# A helical minibinder against the putative hydrolase ELR57_05465

The starting design is a 70-residue minibinder with two helices joined by a loop. Its target is ELR57_05465, a putative metal-dependent hydrolase from bacteria.

Target sequence: MESLKYPIGKFQQEGAISTEQRERWIGDIERLPAELRAAVAGLTEEQLDTPYREGGWTLRQVVHHVADSHSNSFTRFKLALTEENPTIKPYEEGDWAKLADSKLPVEVSLVWLEAMHTRWVTLLRSMTGAEYARTFFHPGSGETVPLDRATGMYSWHGRHHTAHIASLRERMGW

Starting design: SEARIAELRRQIGEKQAILEPLAAKLRAVHRAMNGGDPPALRAEKHSLIAQYVAVDTPKKALQRELRRLQ

In silico complex, binder last:
């Protein structure tokens, strides 16, 4: 139940973010598309259309969700780098997961993630300390979010959803 | 002009004073949802976001004008 929903726990930030921690998070983001591709490798269509937990998304929906989420995040980074504390637009991820494009083969979103993360990591590695201190406002949470923290949040987010897939495969013996 | 700059700063400040309590309410609703999506709290969140955006959008426009004048 809770361990199925949060197989690697929730994102936690304890204190100031060191340069070393940020570099590890960028590395996680860089590896995510290949790791997600590996996590779904060899699964049949029936397996992909299996929920990762009771009441959860199918593995297919999880892959497409990661692409949607990281596309929004990449845009938020560019907005925060070019505007002063822009307000991002929240989206209804549950409703997005029901749209017709979430029924497509996972390859479509895996290819998109590969290209997107190449550009995202290039941007992340170019950013100065001052740029990492820039923010966006997330009205869904009511929080002003520094890009430093957002980097950690999305390192976790990719690993979190990869763990949903890996955990189901282990439980089912796939 | 200096008069326009002063007026822009005044208007931006007034809008920021409205936005701060709305952001606090959004944080409180987010905490109350605690990772869930209860319909009454979801509806309250959507209403507060709409109120926030209605004030924030014109504030951002004023800030852009202020930047052009400086």
């Amino acid at each position: 139940m809770e361990s199925l929903k949060y197989p690697i726990g929730k994102f936690q930030q304890e204190g100031a973010i060191s340069t070393e921690q940020r570099e590890r998070w960028i590395g996680d983001i860089e590896r995510l598309p290949a790791e997600l591709r590996a996590a779904v490798a060899g699964l049949t269509e029936e397996q992909l259309d299996t929920p990762y937990r009771e009441g959860g998304w199918t593995l297919r929906q999880v892959v497409h969700h990661v692409a949607d989420s990281h596309s929004n995040s990449f845009t938020r980074f560019k907005l925060a780098l070019t505007e002063e504390n822009p307000t991002i637009k929240p989206y209804e991820e549950g409703d997005w997961a029901k749209l017709a494009d979430s029924k497509l083969p996972v390859e479509v979103s895996l290819v998109w993630l590969e290209a997107m993360h190449t550009r995202w990591v290039t941007l992340l590695r170019s950013m100065t300390g001052a740029e990492y201190a820039r923010t966006f406002f997330h009205p869904g949470s009511g929080e002003t979010v520094p890009l430093d923290r957002a980097t950690g949040m999305y390192s976790w987010h990719g690993r979190h959803h990869t763990a949903h897939i890996a955990s189901l495969r282990e439980r089912m013996g796939w | 002009s200096e008069a326009r700059i002063a007026e822009l700063r005044r208007q931006i400040g007034e809008k920021q004073a409205i936005l701060e309590p709305l952001a606090a309410k959004l944080r409180a609703v987010h905490r109350a949802m605690n990772g869930g999506d209860p319909p009454a709290l979801r509806a309250e969140k959507h209403s507060l976001i709409a109120q926030y955006v209605a004030v924030d959008t014109p504030k951002k426009a004023l800030q852009r004008e202020l930047r052009r004048l400086q």

Every structure and binding effect described here is a computational prediction, not a measurement.

On helix 1 of the binder, A23, L26 and H30 rest against target F137, P139 and S141, respectively. Binder R27 lies along target G142 and E143 and hydrogen-bonds to the G142 backbone.

On helix 2, K45, I49 and Y52 cover target G140, P139 and F137. Binder R42 forms salt bridges with target E92 and D95, and H46 hydrogen-bonds to E92. Farther along, binder D56 and K60 hydrogen-bond to target T87 and the N85 backbone. This design is the first lead, and each candidate is made from, and compared with, the current lead.

## Helix 2 and the connecting loop

Regarding the target, the D56->N + K60->Q candidate is predicted to be a far worse binder than the current lead. Both mutations replace charged residues on helix 2 with neutral amides. The original pair holds target T87 and N85, but the mutant has no reliable docked arrangement, so its contacts cannot be read. Either charge may matter, and the lead stays as it is.

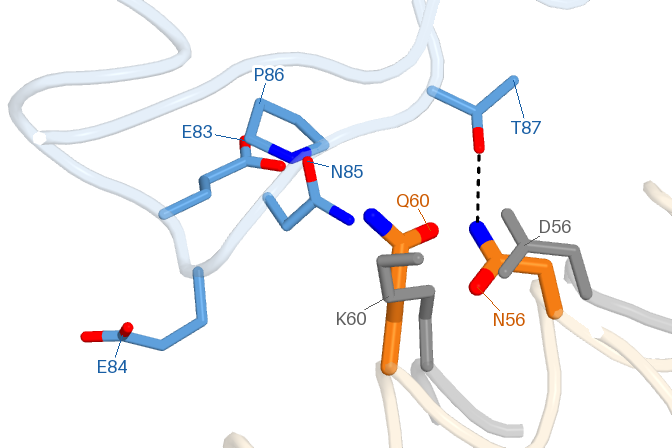
D56->N + K60->Q beside target residues E83 to T87, with old side chains in gray, new ones in orange and the target in blue. The close-ups each come from a single predicted structure, whose polar contacts are dashed; only those that persist from model to model count as bonds in the text.

Swapped into the current lead, G36->E + K45->R + H46->R boosts predicted binding. Loop residue 36, previously without a steady contact, now forms a salt bridge with target K5. On helix 2, R45 lies against target G140 as the lysine did, while R46 turns a hydrogen bond with target E92 into a salt bridge. Binder N34 and the G35 backbone also gain hydrogen bonds to target K10 and K5, respectively. Matching charges at both sites plausibly helps, though no single mutation can take the credit. All three are carried forward.

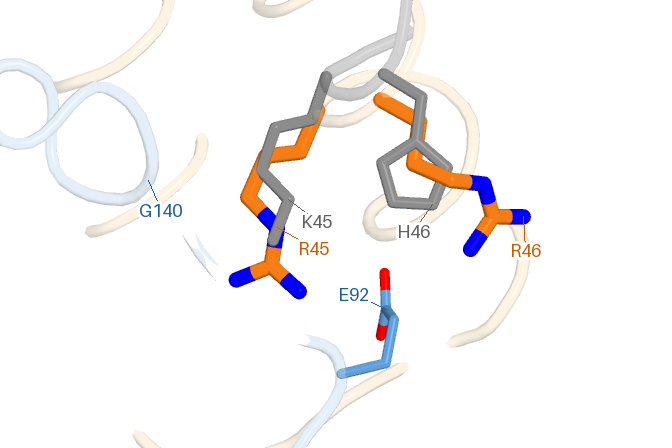
K45->R + H46->R, shown with target E92 and G140.

If the binder is given G35->A + R46->E, it is expected to bind the target much worse. Position 46 now puts a negative charge beside target E92, where there was a salt bridge. In the loop, A35 lacks glycine's backbone hydrogen bond to target K5, and binder N34 lets go of K10. Charge repulsion and a disturbed loop are both reasonable explanations, and neither mutation is kept.

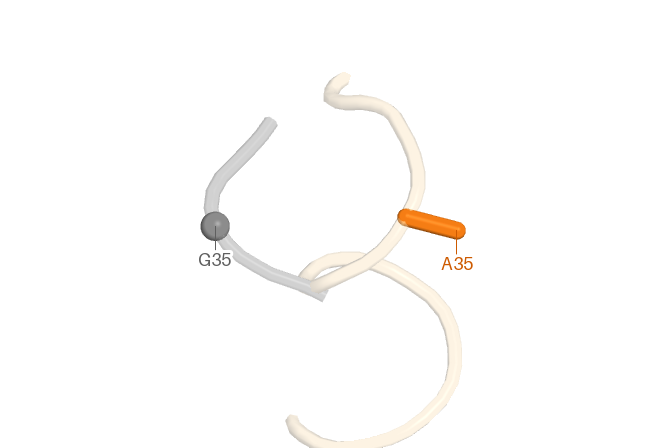
G35->A, with the old binder laid onto the new pose and no target residue near enough to draw.

The E36->D + R45->K candidate, set against the current lead, is modelled as a roughly equivalent binder. The shorter D36 still pairs with target K5, and K45 still lies against target G140. Both positions seem tolerant of a swap that preserves charge. The lead retains E36 and R45.

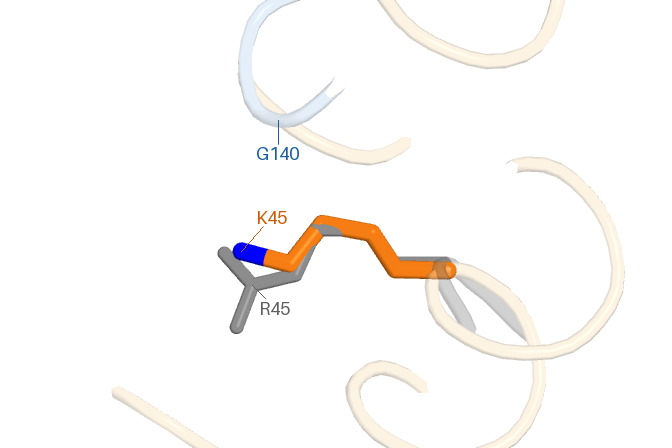
R45->K next to target G140.

## Around target F137 to E143 and the acidic E92

Once A23->M + R27->K is in the sequence, predicted affinity is far lower. On helix 1, M23 touches target F137 just as alanine does. K27 remains against target G142 but loses arginine's hydrogen bond to that backbone and its contact with E143. Lysine keeps the charge without the broad, flat guanidinium group, which may explain the drop, although methionine could also contribute. The pair is discarded.

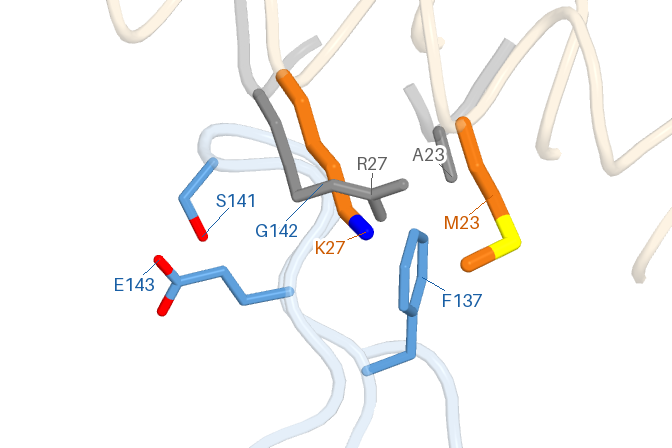
A23->M + R27->K alongside target F137, S141, G142 and E143.

Regarding the target, the R42->K candidate is predicted to be about as good a binder as the current lead. In this lead's model, R42 on helix 2 only grazes target E92, whereas lysine forms a salt bridge with it. The new pairing brings no clear benefit, perhaps because binder R46 already engages that carboxylate. The lead is unchanged.

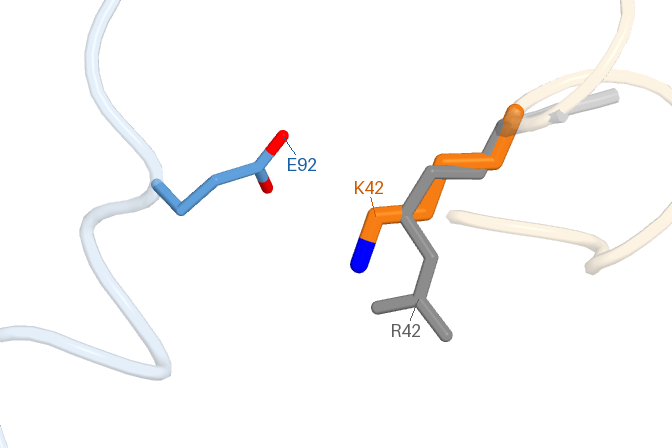
R42->K near target E92.

Swapped into the current lead, L26->Q improves computed binding. Leucine on helix 1 simply rests on target P139. Glutamine preserves that contact, hydrogen-bonds to the P139 backbone and reaches G142. Helix 2 also settles closer, with R46, I49 and Y52 gaining packing against target E92, G140 and T87, respectively. The likely lesson is that an exposed backbone carbonyl rewards a side chain that can both pack and donate a hydrogen bond. Q26 joins the lead.

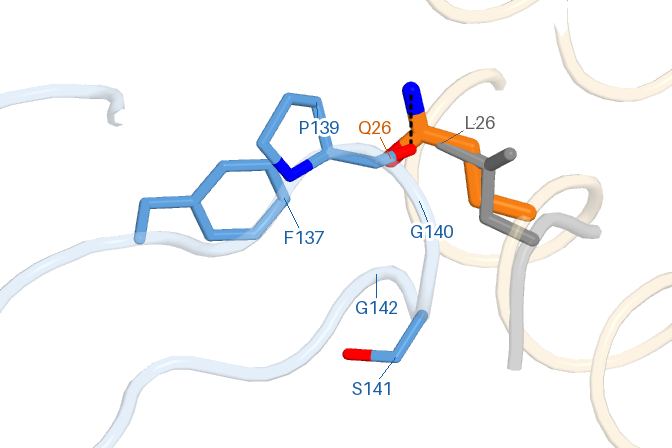
L26->Q with target F137 and the P139 to G142 stretch.

If the binder is given R45->K alone, it is expected to bind about the same. In the updated lead, R45 both touches target G140 and forms a salt bridge with E92. Lysine keeps only the G140 contact, and binder R46 loses some packing against E92. These interactions appear dispensable, and R45 stays.

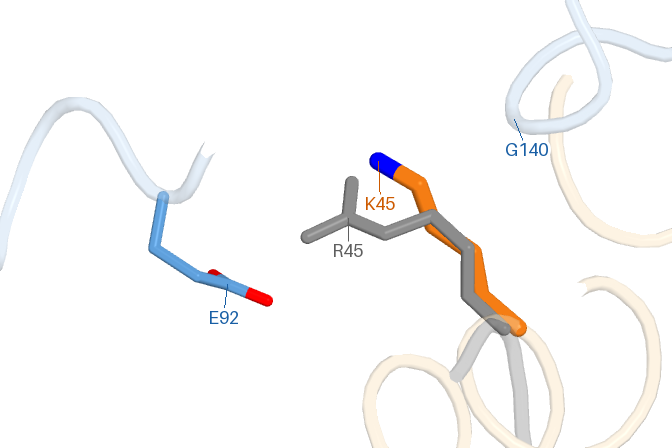
R45->K with target E92 and G140.

The A23->Q candidate, set against the current lead, is a comparable binder in the prediction. Glutamine maintains the contact with target F137, extends to G142 and hydrogen-bonds to its backbone, while binder Y52 loses touch with target T87. Gain and loss may offset each other. Position 23 evidently has room for a longer side chain, but alanine is retained.

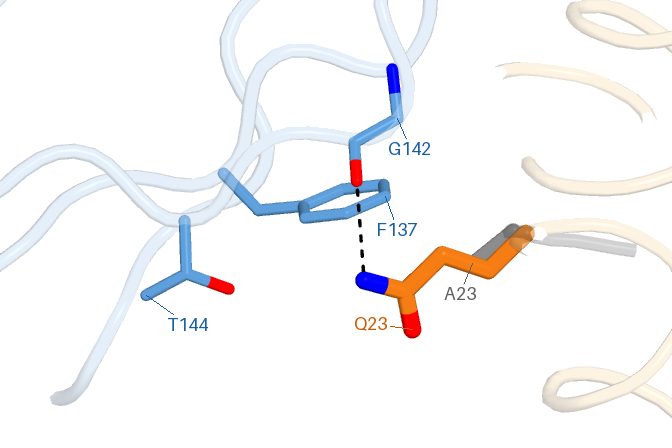
A23->Q among target F137, G142 and T144.

## Polar contacts along the helices

Once D56->Q is in the sequence, predicted affinity is lower. Both side chains hydrogen-bond to target T87 from helix 2, so the contacts alone do not explain the difference. A short, charged carboxylate may be a better acceptor here than a longer, neutral amide, a reading consistent with the earlier candidate containing N56. D56 stays.

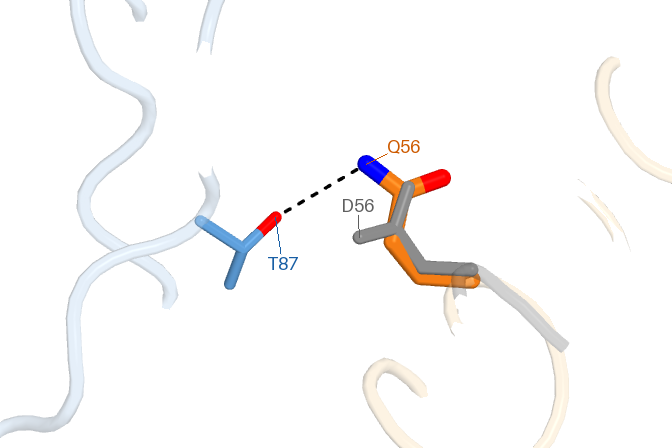
D56->Q beside target T87.

Regarding the target, the H30->T candidate is predicted to be a far worse binder than the current lead. Histidine on helix 1 lies against target S141. Threonine gives that up for a hydrogen bond to the G140 backbone, and binder R46 packs less against target E92. The new bond apparently cannot replace the surface covered by the ring, and threonine's branched side chain is also less suited to a helix. H30 is kept.

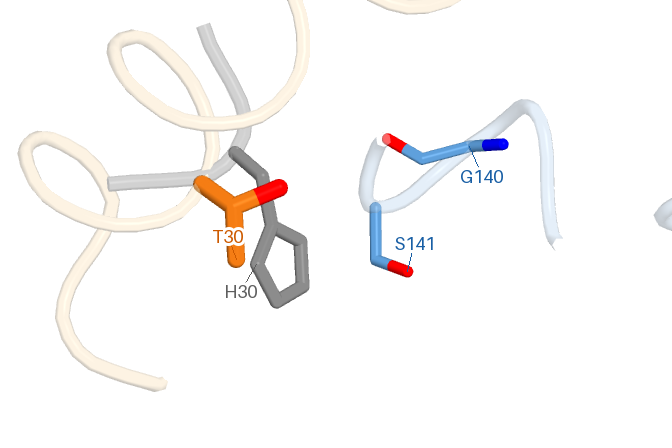
H30->T with target G140 and S141.

## The loop and the helix faces on either side

Swapped into the current lead, A23->L + D37->N sharply impairs predicted binding. L23 touches target F137 and G142, and loop residue 37 goes from no steady contact to brushing target E92. Meanwhile, binder Q26, R46 and Y52 lose packing against G142, E92 and T87, respectively. Since glutamine is tolerated at 23, size alone is an unlikely cause. Leucine's branched, nonpolar shape may fit poorly, or the loop may need D37. Neither mutation is adopted.

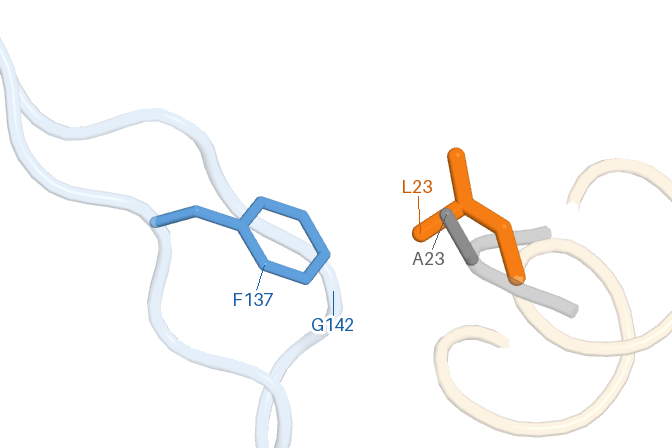
A23->L against target F137 and G142.

If the binder is given G35->I + D56->T, it is expected to bind far worse. I35 loses the backbone hydrogen bond to target K5, and neighboring E36 loses its salt bridge to the same lysine. On helix 2, T56 makes only glancing contact with target T87 in place of a hydrogen bond. As with A35, the loop may need a backbone shape that glycine adopts most easily, but both replacements come with a second mutation. The lead is unchanged.

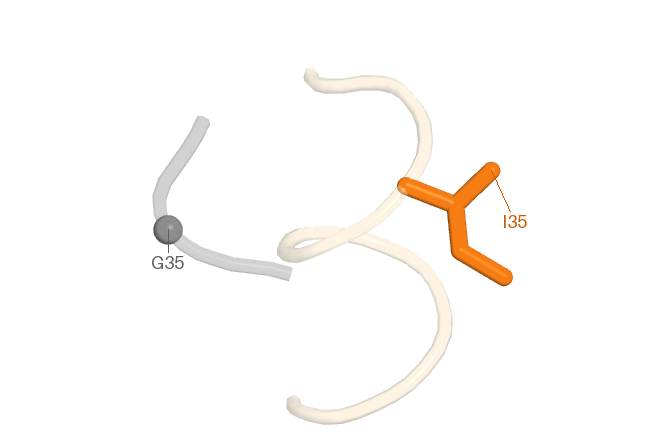
G35->I, with the old binder overlaid on the new pose and no target residue close enough to show.

The N34->S + I49->L + Y52->F candidate, set against the current lead, is modelled as a much weaker binder. Serine loses the loop's light touch on target K10. L49 keeps target P90 and P139 but no longer reaches G140, while F52 retains tyrosine's contacts with T87 and F137. Binder R45 and R46 also lose packing against G140 and E92. These modest-looking swaps may together unseat helix 2, though their shares cannot be separated. None is kept.

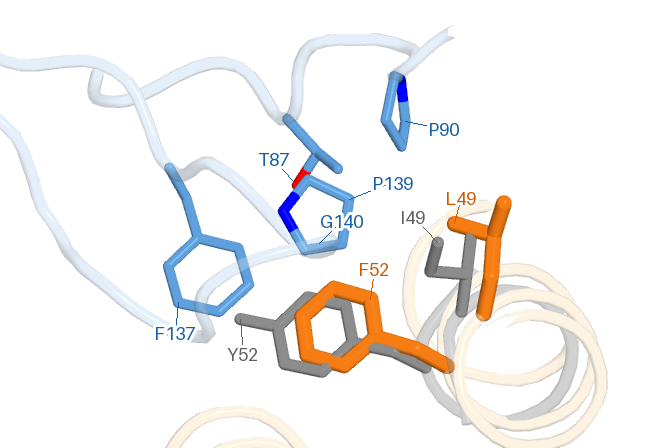
I49->L + Y52->F with target T87, P90, F137, P139 and G140.

Once M33->R + R42->K is in the sequence, predicted affinity is higher. Position 33, at the end of helix 1, has no steady target contact before or after. R42 bridges target E92 and D95 in this lead's model, whereas K42 only skims E92, and binder R45 and R46 lose some packing. The contacts do not account for the gain. R42->K alone made little difference in an earlier lead, which tentatively points to R33, perhaps through longer-range electrostatics. Both mutations are carried forward.

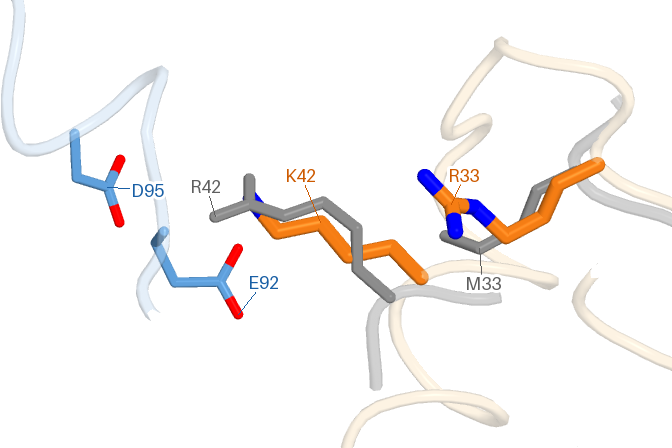
M33->R + R42->K, shown with target E92 and D95.

## What this target wants from a binder

That last candidate is the best overall. It differs from the start by L26->Q + M33->R + G36->E + R42->K + K45->R + H46->R, has a confidently modelled interface and is predicted to bind far better.

Final design: SEARIAELRRQIGEKQAILEPLAAKQRAVHRARNGEDPPALKAERRSLIAQYVAVDTPKKALQRELRRLQ

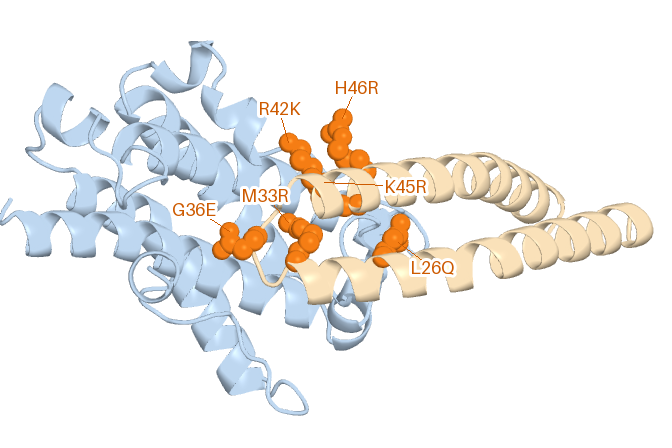
The final complex, with the target in pale blue, the binder in pale orange and side chains that differ from the start as orange spheres.

Along target F137 to G142, the predictions favor close packing combined with hydrogen bonds to the backbone. Binder Q26 and R27 supply the donors, H30 lays a ring against S141, and I49 and Y52 cover P90, P139 and F137. Position 23 accepts alanine or glutamine.

Around target E92, they favor positive side chains, notably R46, with either arginine or lysine tolerated at 42 and 45. In the loop, they favor an acid at 36 for target K5, glycine at 35 to offer its backbone, and N34 to reach K10. Target T87 is best served by aspartate at 56.

The clearest things to avoid are threonine at 30 and glutamine at 56, each unfavorable on its own. Combined mutations also argue, less directly, against an acid at 46, replacing G35 or R27, and methionine or leucine at 23. An added hydrogen bond is no guarantee of better predicted binding, so weigh it against the packing that may be lost.